Interviewer: The target is a phosphoesterase from Desulfonatronum, an enzyme of the family that cleaves phosphate esters, and the sequence may be only one domain of it. The binder is a 93-residue minibinder.
Target sequence: MNQLVGVISDTHGLLRSSAMNILKTCDLILHAGDICGQEIIDELQALQQTVFVRGNMDRFPSGGAIHSTASLEIAGVHFFMLHDVSQLDLDPKAAGIDVVIYGHSHSPDISYRDDVLFLNPGSIGPKRFSLPISMAVIRVENQVLHPELITLDD
Starting binder sequence: SRLIREVERFMERFLREMENSELSYEERIGILLDLGEDLLKQLPDEEDRKKALKLLMKLDEILEIGEMEDWTNEEYISKLRDAYERFLREVRQ

This is the structural model for those sequences.
Amino acid sequence: MNQLVGVISDTHGLLRSSAMNILKTCDLILHAGDICGQEIIDELQALQQTVFVRGNMDRFPSGGAIHSTASLEIAGVHFFMLHDVSQLDLDPKAAGIDVVIYGHSHSPDISYRDDVLFLNPGSIGPKRFSLPISMAVIRVENQVLHPELITLDD
Amino acid sequence: SRLIREVERFMERFLREMENSELSYEERIGILLDLGEDLLKQLPDEEDRKKALKLLMKLDEILEIGEMEDWTNEEYISKLRDAYERFLREVRQ
């Protein structure tokens, strides 16, 4: 089972065409929060199947479909997503989670902890200081994870 | 050190701007970005820039939380000062 997962975060009301061009090649999209607008949700869902979590700046109506965390299985791999990783209140390894996706800091990162992949795609939103404009893709091939950070130049 | 001097100058200017209780969130973020970019330009050493950026992103987080929790101006100032004092302790070790 092979899947290409697009991973973005912290759009803050901006969708860059460079990011959309990459995302349209993906099988699904994960958005780690601070979406900041229903129009962002609508555009991403029109493009591809998209799973969202709520960030600190998201003020969607109560009872909506966007929760603070998301848990899903992609090609036999367990993904857990939340906006701010400092609020992770479980042991991912013990919970059978293979990947933790997060955002918030706008700082792209790929690291492993107890064989669990921790990935922050960075932000595709407005430029913040010297932080890159970035996203990630994760290729899942026969349950092997191939994460890649992508810096956008626009 | 140059890092401490430049961050101190930045923080004095930033906190003075934050004393205006009529600022919107967008105005607070704009001030942070403007003064923060000036700070980073004054730091030729890459490791100093990384440390300053870490502080700037913490200040950005504080402005986000304050907006979400509808903080008073006094609460903003208190939290911003706490972040600066933590930064100083970490750098001076």
């Amino acid at each position: 089972m092979n899947q290409l997962v697009g991973v973005i975060s912290d759009t803050h009301g901006l969708l860059r065409s460079s990011a959309m061009n990459i995302l349209k090649t993906c099988d699904l999209i994960l958005h780690a929060g601070d979406i900041c607008g229903q129009e962002i949700i609508d555009e991403l869902q029109a493009l591809q199947q998209t799973v969202f979590v709520r960030g600190n700046m998201d003020r969607f109506p109560s009872g909506g479909a966007i929760h603070s965390t998301a848990s899903l299985e992609i090609a036999g791999v367990h993904f857990f997503m939340l906006h701010d990783v400092s609020q992770l209140d479980l042991d991912p390894k013990a919970a059978g989670i293979d990947v933790v996706i997060y955002g918030h800091s706008h700082s792209p990162d790929i690291s492993y902890r107890d064989d669990v992949l921790f990935l922050n795609p960075g932000s595709i939103g407005p430029k913040r200081f010297s932080l890159p404009i970035s996203m990630a893709v994760i290729r899942v091939e026969n349950q092997v994870l191939h994460p890649e950070l992508i810096t956008l130049d626009d | 050190s140059r890092l401490i001097r430049e961050v101190e100058r930045f923080m004095e200017r930033f906190l003075r701007e934050m004393e205006n209780s009529e600022l919107s969130y967008e105005e607070r973020i704009g001030i942070l970005l403007d003064l923060g970019e000036d700070l980073l330009k004054q730091l030729p050493d890459e490791e100093d820039r990384k440390k300053a950026l870490k502080l700037l992103m913490k200040l950005d987080e504080i402005l986000e939380i304050g907006e979400m929790e509808d903080w008073t101006n006094e609460e903003y100032i208190s939290k911003l000062r706490d972040a600066y004092e933590r930064f100083l302790r970490e750098v001076r070790q």
How does the starting design sit on the target?

Designer: Nothing here has been tested at the bench; the structures and every effect on binding are a model's predictions. In the modelled complex, the binder lays its helices 2 and 3 against loops of the target, and the centre of the contact is the target's Phe129. From helix 2, binder Leu32, Leu33 and Leu40 pack on that ring. From helix 3, Leu53, Leu56 and Met57 do the same, with Leu53 and Met57 also reaching target Leu131. Around this greasy core lie polar contacts: binder Asp60 forms a salt bridge with target Arg128, and the backbone of binder Glu67 hydrogen-bonds to target Arg59. Binder Glu61 and Glu64 sit uncomfortably near target Asp84 and Asp34, which carry the same negative charge.

Interviewer: Take leucine 40 to glutamate, on helix 2. With respect to the target, is this design predicted to bind more tightly than the parent sequence?

Designer: Yes, it is predicted to bind more tightly, so it becomes the new parent sequence. Leu40 packs on target Phe129. Glu40 gives that up and instead hydrogen-bonds to target Ser130, both to its side chain and to its backbone. A likely reason is that a polar, charged side chain suits the serine better than leucine does. Nearby, binder Ile65 now packs on target Met57, and Glu61 hydrogen-bonds to target Asn56.

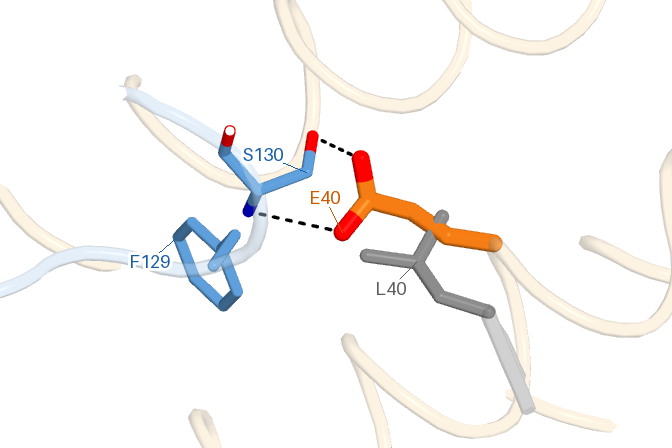
Leucine 40 to glutamate, with the old side chain in gray, the new one in orange and target residues Phe129 and Ser130 in blue. The close-ups each come from a single predicted structure, whose polar contacts are dashed; only those that persist from model to model count as bonds in the text.

Interviewer: Next come two mutations together: glutamate 40 to lysine and methionine 57 to histidine, the latter on helix 3. What is their effect on how well the binder is predicted to recognise the target?

Designer: Predicted recognition suffers badly, and the parent sequence stays. In the parent, Glu40 holds Ser130, while binder Met57 packs on target His106, Arg128, Phe129 and Leu131. The model gives no trustworthy placement for either new side chain, so the contacts can't show what fails. One plausible factor is that histidine is more polar than methionine and less suited to a greasy surface. The two mutations can't be separated here.

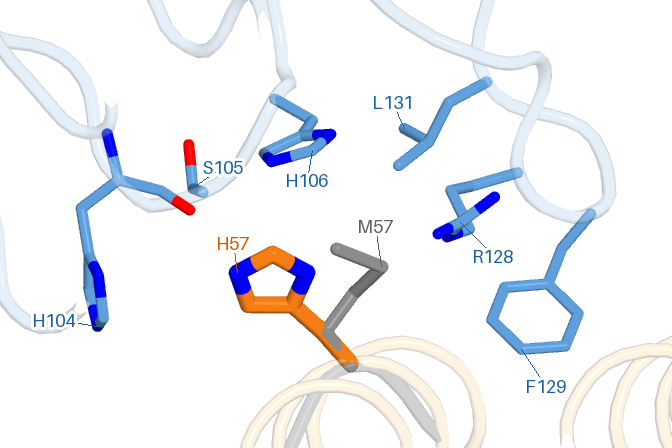
Methionine 57 to histidine, laid onto the earlier design's pose, near target residues His104, Ser105, His106, Arg128, Phe129 and Leu131.

Interviewer: Now glutamate 64 to leucine with isoleucine 65 to valine, neighbours on helix 3. Should this design be considered a downgrade from the parent sequence?

Designer: No, it is essentially a lateral move in the predictions, and the parent sequence is kept. Glu64 hydrogen-bonds to target His12, makes a salt bridge with target Arg128 and packs on target Met57. Leu64 keeps only the packing on Met57. Val65 still packs on that methionine, as Ile65 does. Perhaps leucine's nonpolar character makes up for the lost polar contacts, but the paired change leaves that open.

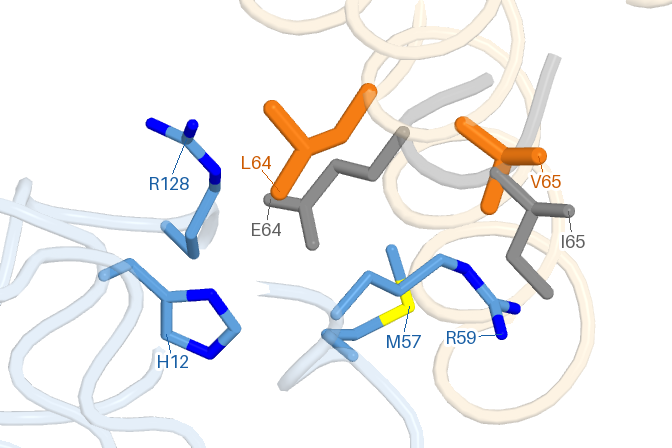
Glutamate 64 to leucine and isoleucine 65 to valine, near target residues His12, Met57, Arg59 and Arg128.

Interviewer: Is leucine 32 to tryptophan, on helix 2, a neutral change as far as predicted binding goes?

Designer: No, it is predicted to be strongly detrimental, so the parent sequence stands. Both Leu32 and Trp32 pack on target Phe129, so the direct contact survives. What disappears is the packing of binder Ile65 on target Met57, over on helix 3. My inference is that tryptophan is too large for the space leucine fills and disturbs the fit around it.

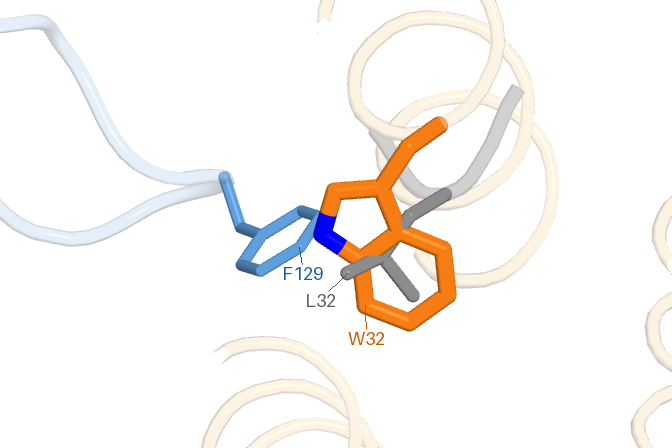
Leucine 32 to tryptophan, beside target residue Phe129.

Interviewer: Consider leucine 53 to tyrosine and leucine 56 to tyrosine, both on helix 3. Is the design predicted to bind more tightly than the parent sequence?

Designer: No; predicted binding is far weaker, and the design is set aside. Both leucines pack on target Phe129, and Leu53 also touches target Leu131. Neither tyrosine can be placed with confidence. Tyrosine is bulkier than leucine and carries a polar hydroxyl, which may explain why the pair fits this nonpolar patch poorly. Which of the two does the harm is unknown.

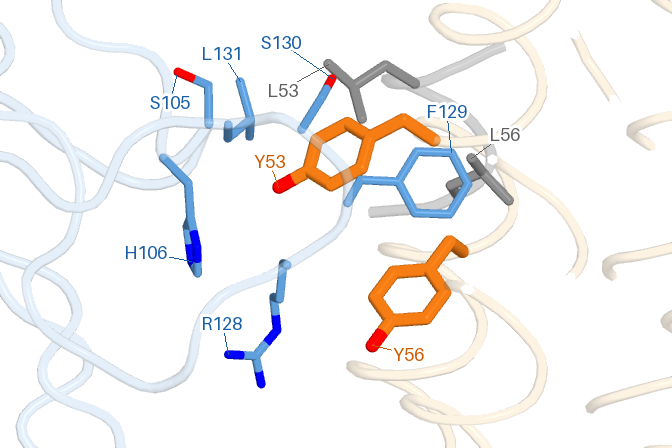
Leucine 53 to tyrosine and leucine 56 to tyrosine, near target residues Ser105, His106, Arg128, Phe129, Ser130 and Leu131.

Interviewer: And glycine 36 to tyrosine, on helix 2? How does that affect predicted recognition of the target?

Designer: Predicted recognition suffers severely, and the parent sequence is unchanged. Gly36 has no side chain and only grazes target Phe129. The model can't settle on a position for Tyr36. The simplest inference is one of size: the helix runs close to the target here, and a large ring has little room.

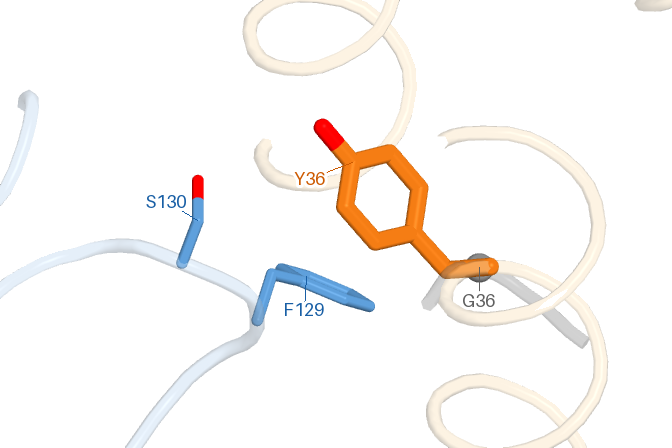
Glycine 36 to tyrosine, laid onto the earlier design's pose, near target residues Phe129 and Ser130.

Interviewer: Next, leucine 56 to valine together with glutamate 69 to leucine, both on helix 3. Is this design a downgrade from the parent sequence?

Designer: Yes, a large downgrade by prediction, and it isn't carried forward. Leu56 packs on target Phe129, and Glu69 forms a salt bridge with target Arg59. Neither replacement has a reliable modelled position. Valine is smaller than leucine, and leucine 69 can't pair with an arginine's charge, so either change could contribute. The design doesn't say how much each matters.

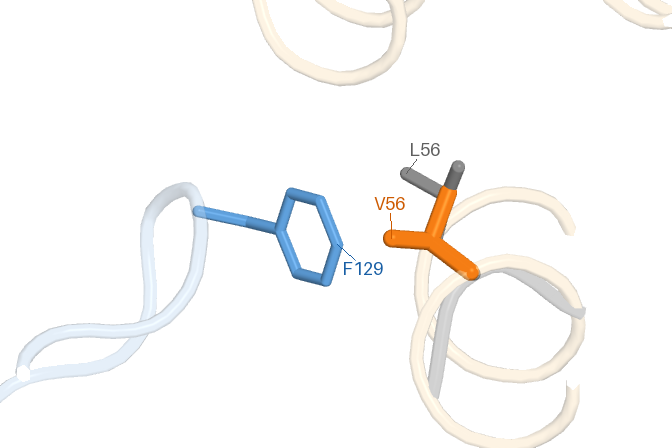
Leucine 56 to valine, laid onto the earlier design's pose, near target residue Phe129.

Interviewer: Is glutamate 40 to isoleucine a neutral change for predicted binding?

Designer: No, it is predicted to be highly detrimental, and Glu40 stays. Ile40 makes no steady contact with the target, so both hydrogen bonds to Ser130 are gone. Binder Glu61 also loses its hydrogen bond to target Asn56. The likely reason is plain: isoleucine's side chain can't hydrogen-bond.

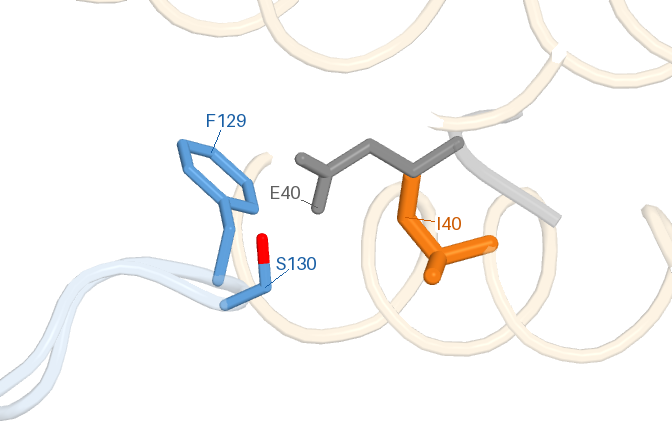
Glutamate 40 to isoleucine, near target residues Phe129 and Ser130.

Interviewer: What about leucine 56 to glutamate, on its own? Is it predicted to bind more tightly than the parent sequence?

Designer: No; binding is predicted to be weaker, and the parent sequence remains. Glu56 still packs on target Phe129, but other contacts slip: Glu40 loses its hydrogen bond to the backbone of Ser130, Asp60 its packing on Arg128, and Glu61 its hydrogen bond to Asn56. A charged group probably suits the spot beside this aromatic ring less well than leucine does.

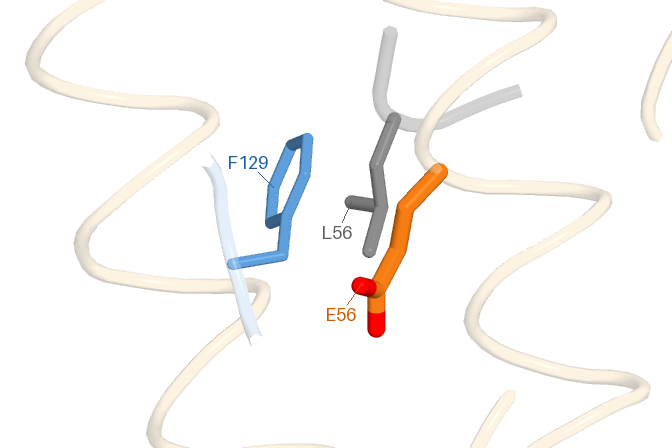
Leucine 56 to glutamate, beside target residue Phe129.

Interviewer: Now isoleucine 29 to methionine with leucine 33 to glutamine, both on helix 2. What do they do to predicted recognition?

Designer: Predicted recognition improves, and this design becomes the new parent sequence. Leu33 packs on target Arg128 and Phe129. Gln33 still packs on Phe129 and adds a hydrogen bond to that residue's backbone, which leucine can't make. That may well be the source of the gain. Residue 29 only grazes Arg128 before and after, but since the mutations arrive together, a share for Met29 can't be excluded.

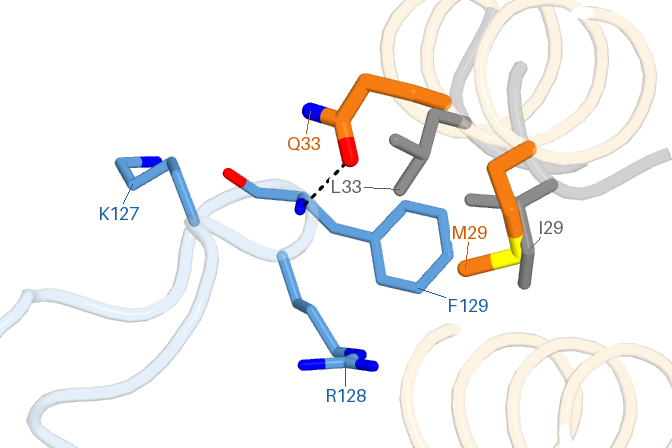
Leucine 33 to glutamine and isoleucine 29 to methionine, near target residues Lys127, Arg128 and Phe129.

Interviewer: Leucine 88 to isoleucine is on helix 4. Is it a downgrade from the parent sequence?

Designer: No, it is essentially a lateral move by prediction, and the parent sequence is kept. Neither side chain has any steady contact with the target. Leucine and isoleucine are also similar in size and equally nonpolar, so little change is unsurprising.

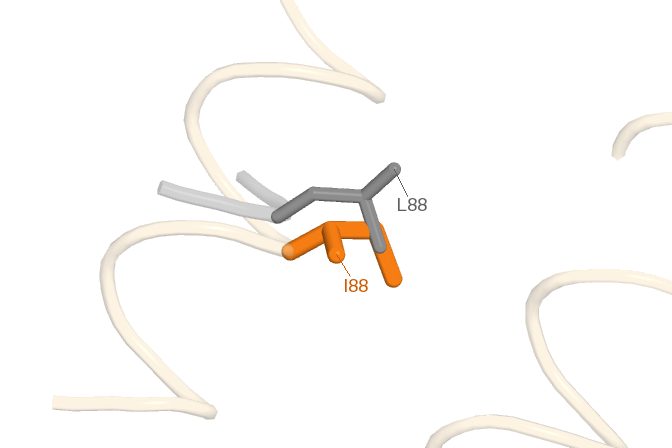
Leucine 88 to isoleucine, with no target residue close enough to be drawn.

Interviewer: Is glutamate 40 to asparagine neutral as far as predicted binding goes?

Designer: No, it is predicted to be detrimental, and Glu40 stays again. Asn40 is polar, yet it makes no steady contact with the target, and the hydrogen bonds to Ser130 are lost. Asparagine is shorter than glutamate and uncharged, so it probably falls short of the serine.

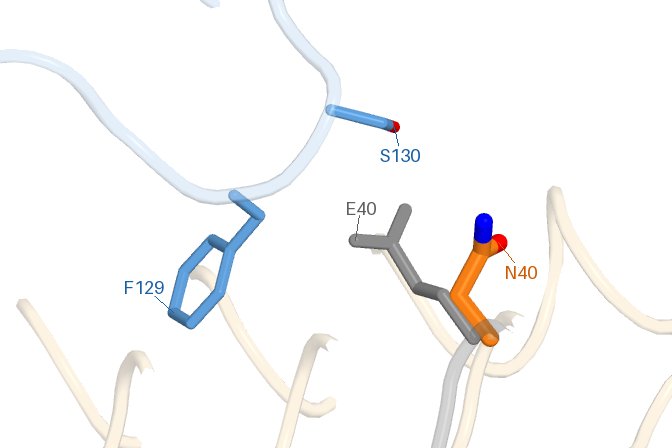
Glutamate 40 to asparagine, near target residues Phe129 and Ser130.

Interviewer: Glycine 36 to tyrosine comes up again, now with Met29 and Gln33 in place. Is it predicted to bind more tightly than this parent sequence?

Designer: No; predicted binding is weaker, and Gly36 is retained. This time Tyr36 has a clear position and packs on target Phe129. However, Gln33 loses both its packing on Phe129 and its hydrogen bond to that residue's backbone, and Glu40 loses its hydrogen bond to the backbone of Ser130. The bulky ring appears to gain its contact at its neighbours' expense.

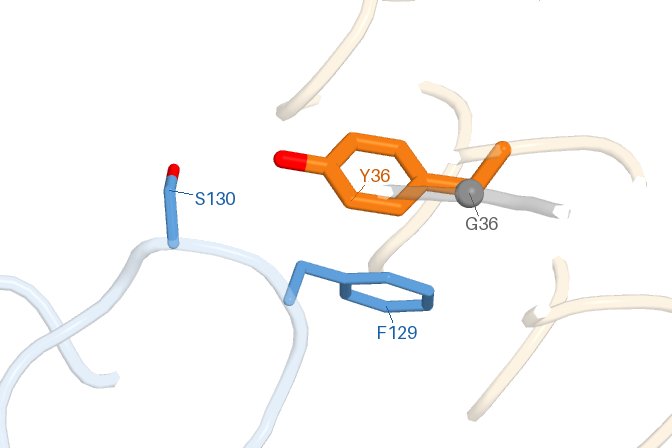
Glycine 36 to tyrosine in the newer parent sequence, near target residues Phe129 and Ser130.

Interviewer: Next is aspartate 60 to alanine, on helix 3. How does it affect predicted recognition?

Designer: Predicted recognition improves, and the design becomes the parent sequence. The contacts don't explain why. Asp60 packs on target Arg128 and forms a salt bridge with it, whereas Ala60 merely grazes it. The salt bridge between binder Glu69 and target Arg59 disappears as well. On paper that looks like a loss, so the result is a reminder that a visible salt bridge need not be worth its place.

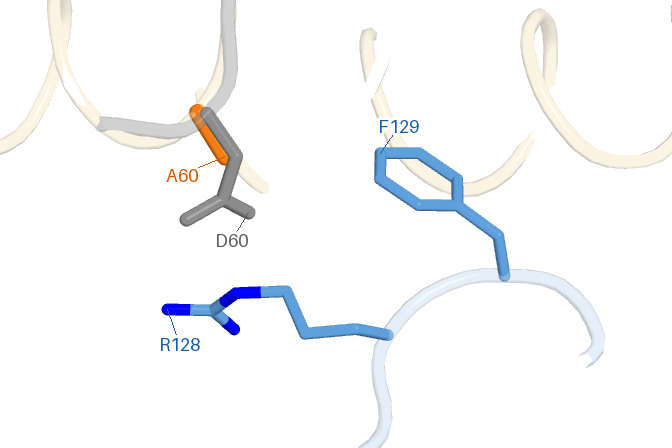
Aspartate 60 to alanine, near target residues Arg128 and Phe129.

Interviewer: Is methionine 68 to isoleucine, further along helix 3, a downgrade from the parent sequence?

Designer: No, it is predicted to be about level, and the parent sequence stays. Met68 packs on target Met57 and Arg59, while Ile68 only grazes them. Elsewhere, Ala60 now packs on Phe129, Glu64 packs on His12, and the Glu69 salt bridge with Arg59 returns. These gains may offset the thinner contact at 68.

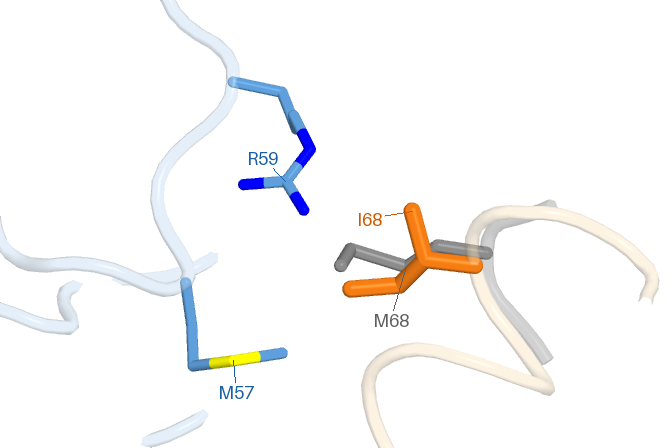
Methionine 68 to isoleucine, near target residues Met57 and Arg59.

Interviewer: And glutamate 37 to asparagine on helix 2, with lysine 51 to arginine on helix 3? Is that neutral for predicted binding?

Designer: Yes, it is predicted to be neutral, and the parent sequence is kept. Glu37 packs on target Phe129; the shorter Asn37 only skims Phe129 and Ser130. Residue 51 has no steady target contact either way, and its positive charge is preserved. Glu40 loses its packing on Ser130, but Glu61 gains packing on target Met57 and Glu64 on His12, so small losses and gains may balance.

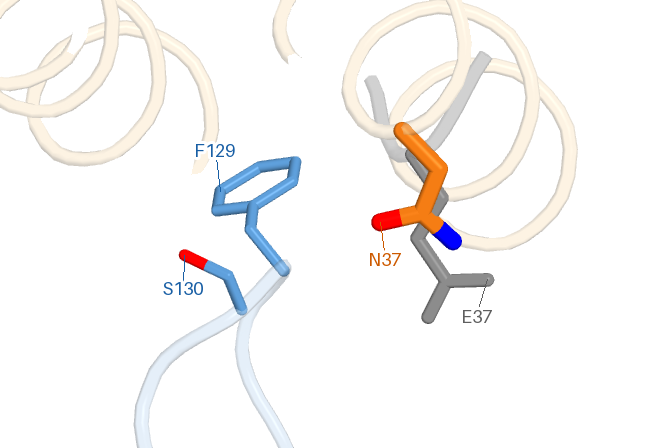
Glutamate 37 to asparagine, near target residues Phe129 and Ser130.

Interviewer: Which design stands as the best overall, then?

Designer: The one carrying glutamate 40, methionine 29, glutamine 33 and alanine 60. It is predicted to be far better than the starting design, and its modelled interface is confident, though whether it really binds is unknown.
Final binder sequence: SRLIREVERFMERFLREMENSELSYEERMGILQDLGEDLEKQLPDEEDRKKALKLLMKLAEILEIGEMEDWTNEEYISKLRDAYERFLREVRQ

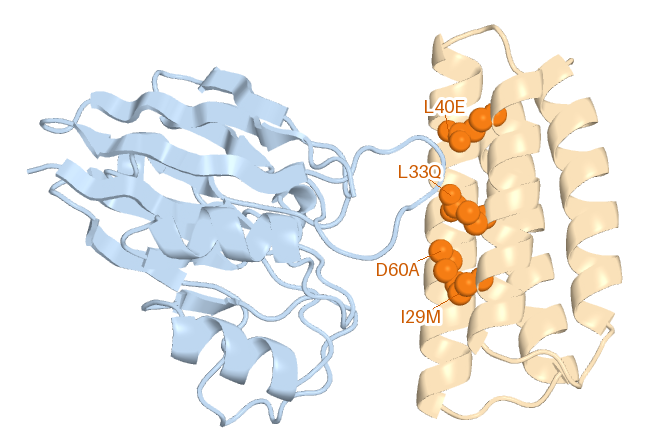
The whole final complex, with the target in pale blue, the binder in pale orange and the side chains that differ from the start as orange spheres.

Interviewer: What does this target want from a binder?

Designer: The predictions favor a nonpolar cradle around target Phe129, edged with well-placed polar groups. At binder position 32, leucine is favored over tryptophan. At 56, leucine is favored over glutamate; tyrosine and valine also do badly there, but only alongside other mutations. Leu53 and Met57 look worth keeping for their packing on Phe129 and Leu131, though neither is tested alone.

Position 40 needs a side chain that reaches Ser130 and hydrogen-bonds to it. Glutamate is favored over leucine, isoleucine and asparagine, and lysine fares badly in a paired change. At 33, glutamine looks useful for its bond to the backbone of Phe129, with the caveat that Met29 comes with it. Position 36 should stay small, since tyrosine hurts in both settings. At 60, alanine is favored over aspartate, for reasons the contacts don't reveal.

Other places are more forgiving: isoleucine at 68 or 88 changes little, and so do the paired changes at 64 and 65 and at 37 and 51. What to avoid is bulk forced in near Phe129, charge at position 56, and the assumption that every added contact or salt bridge helps.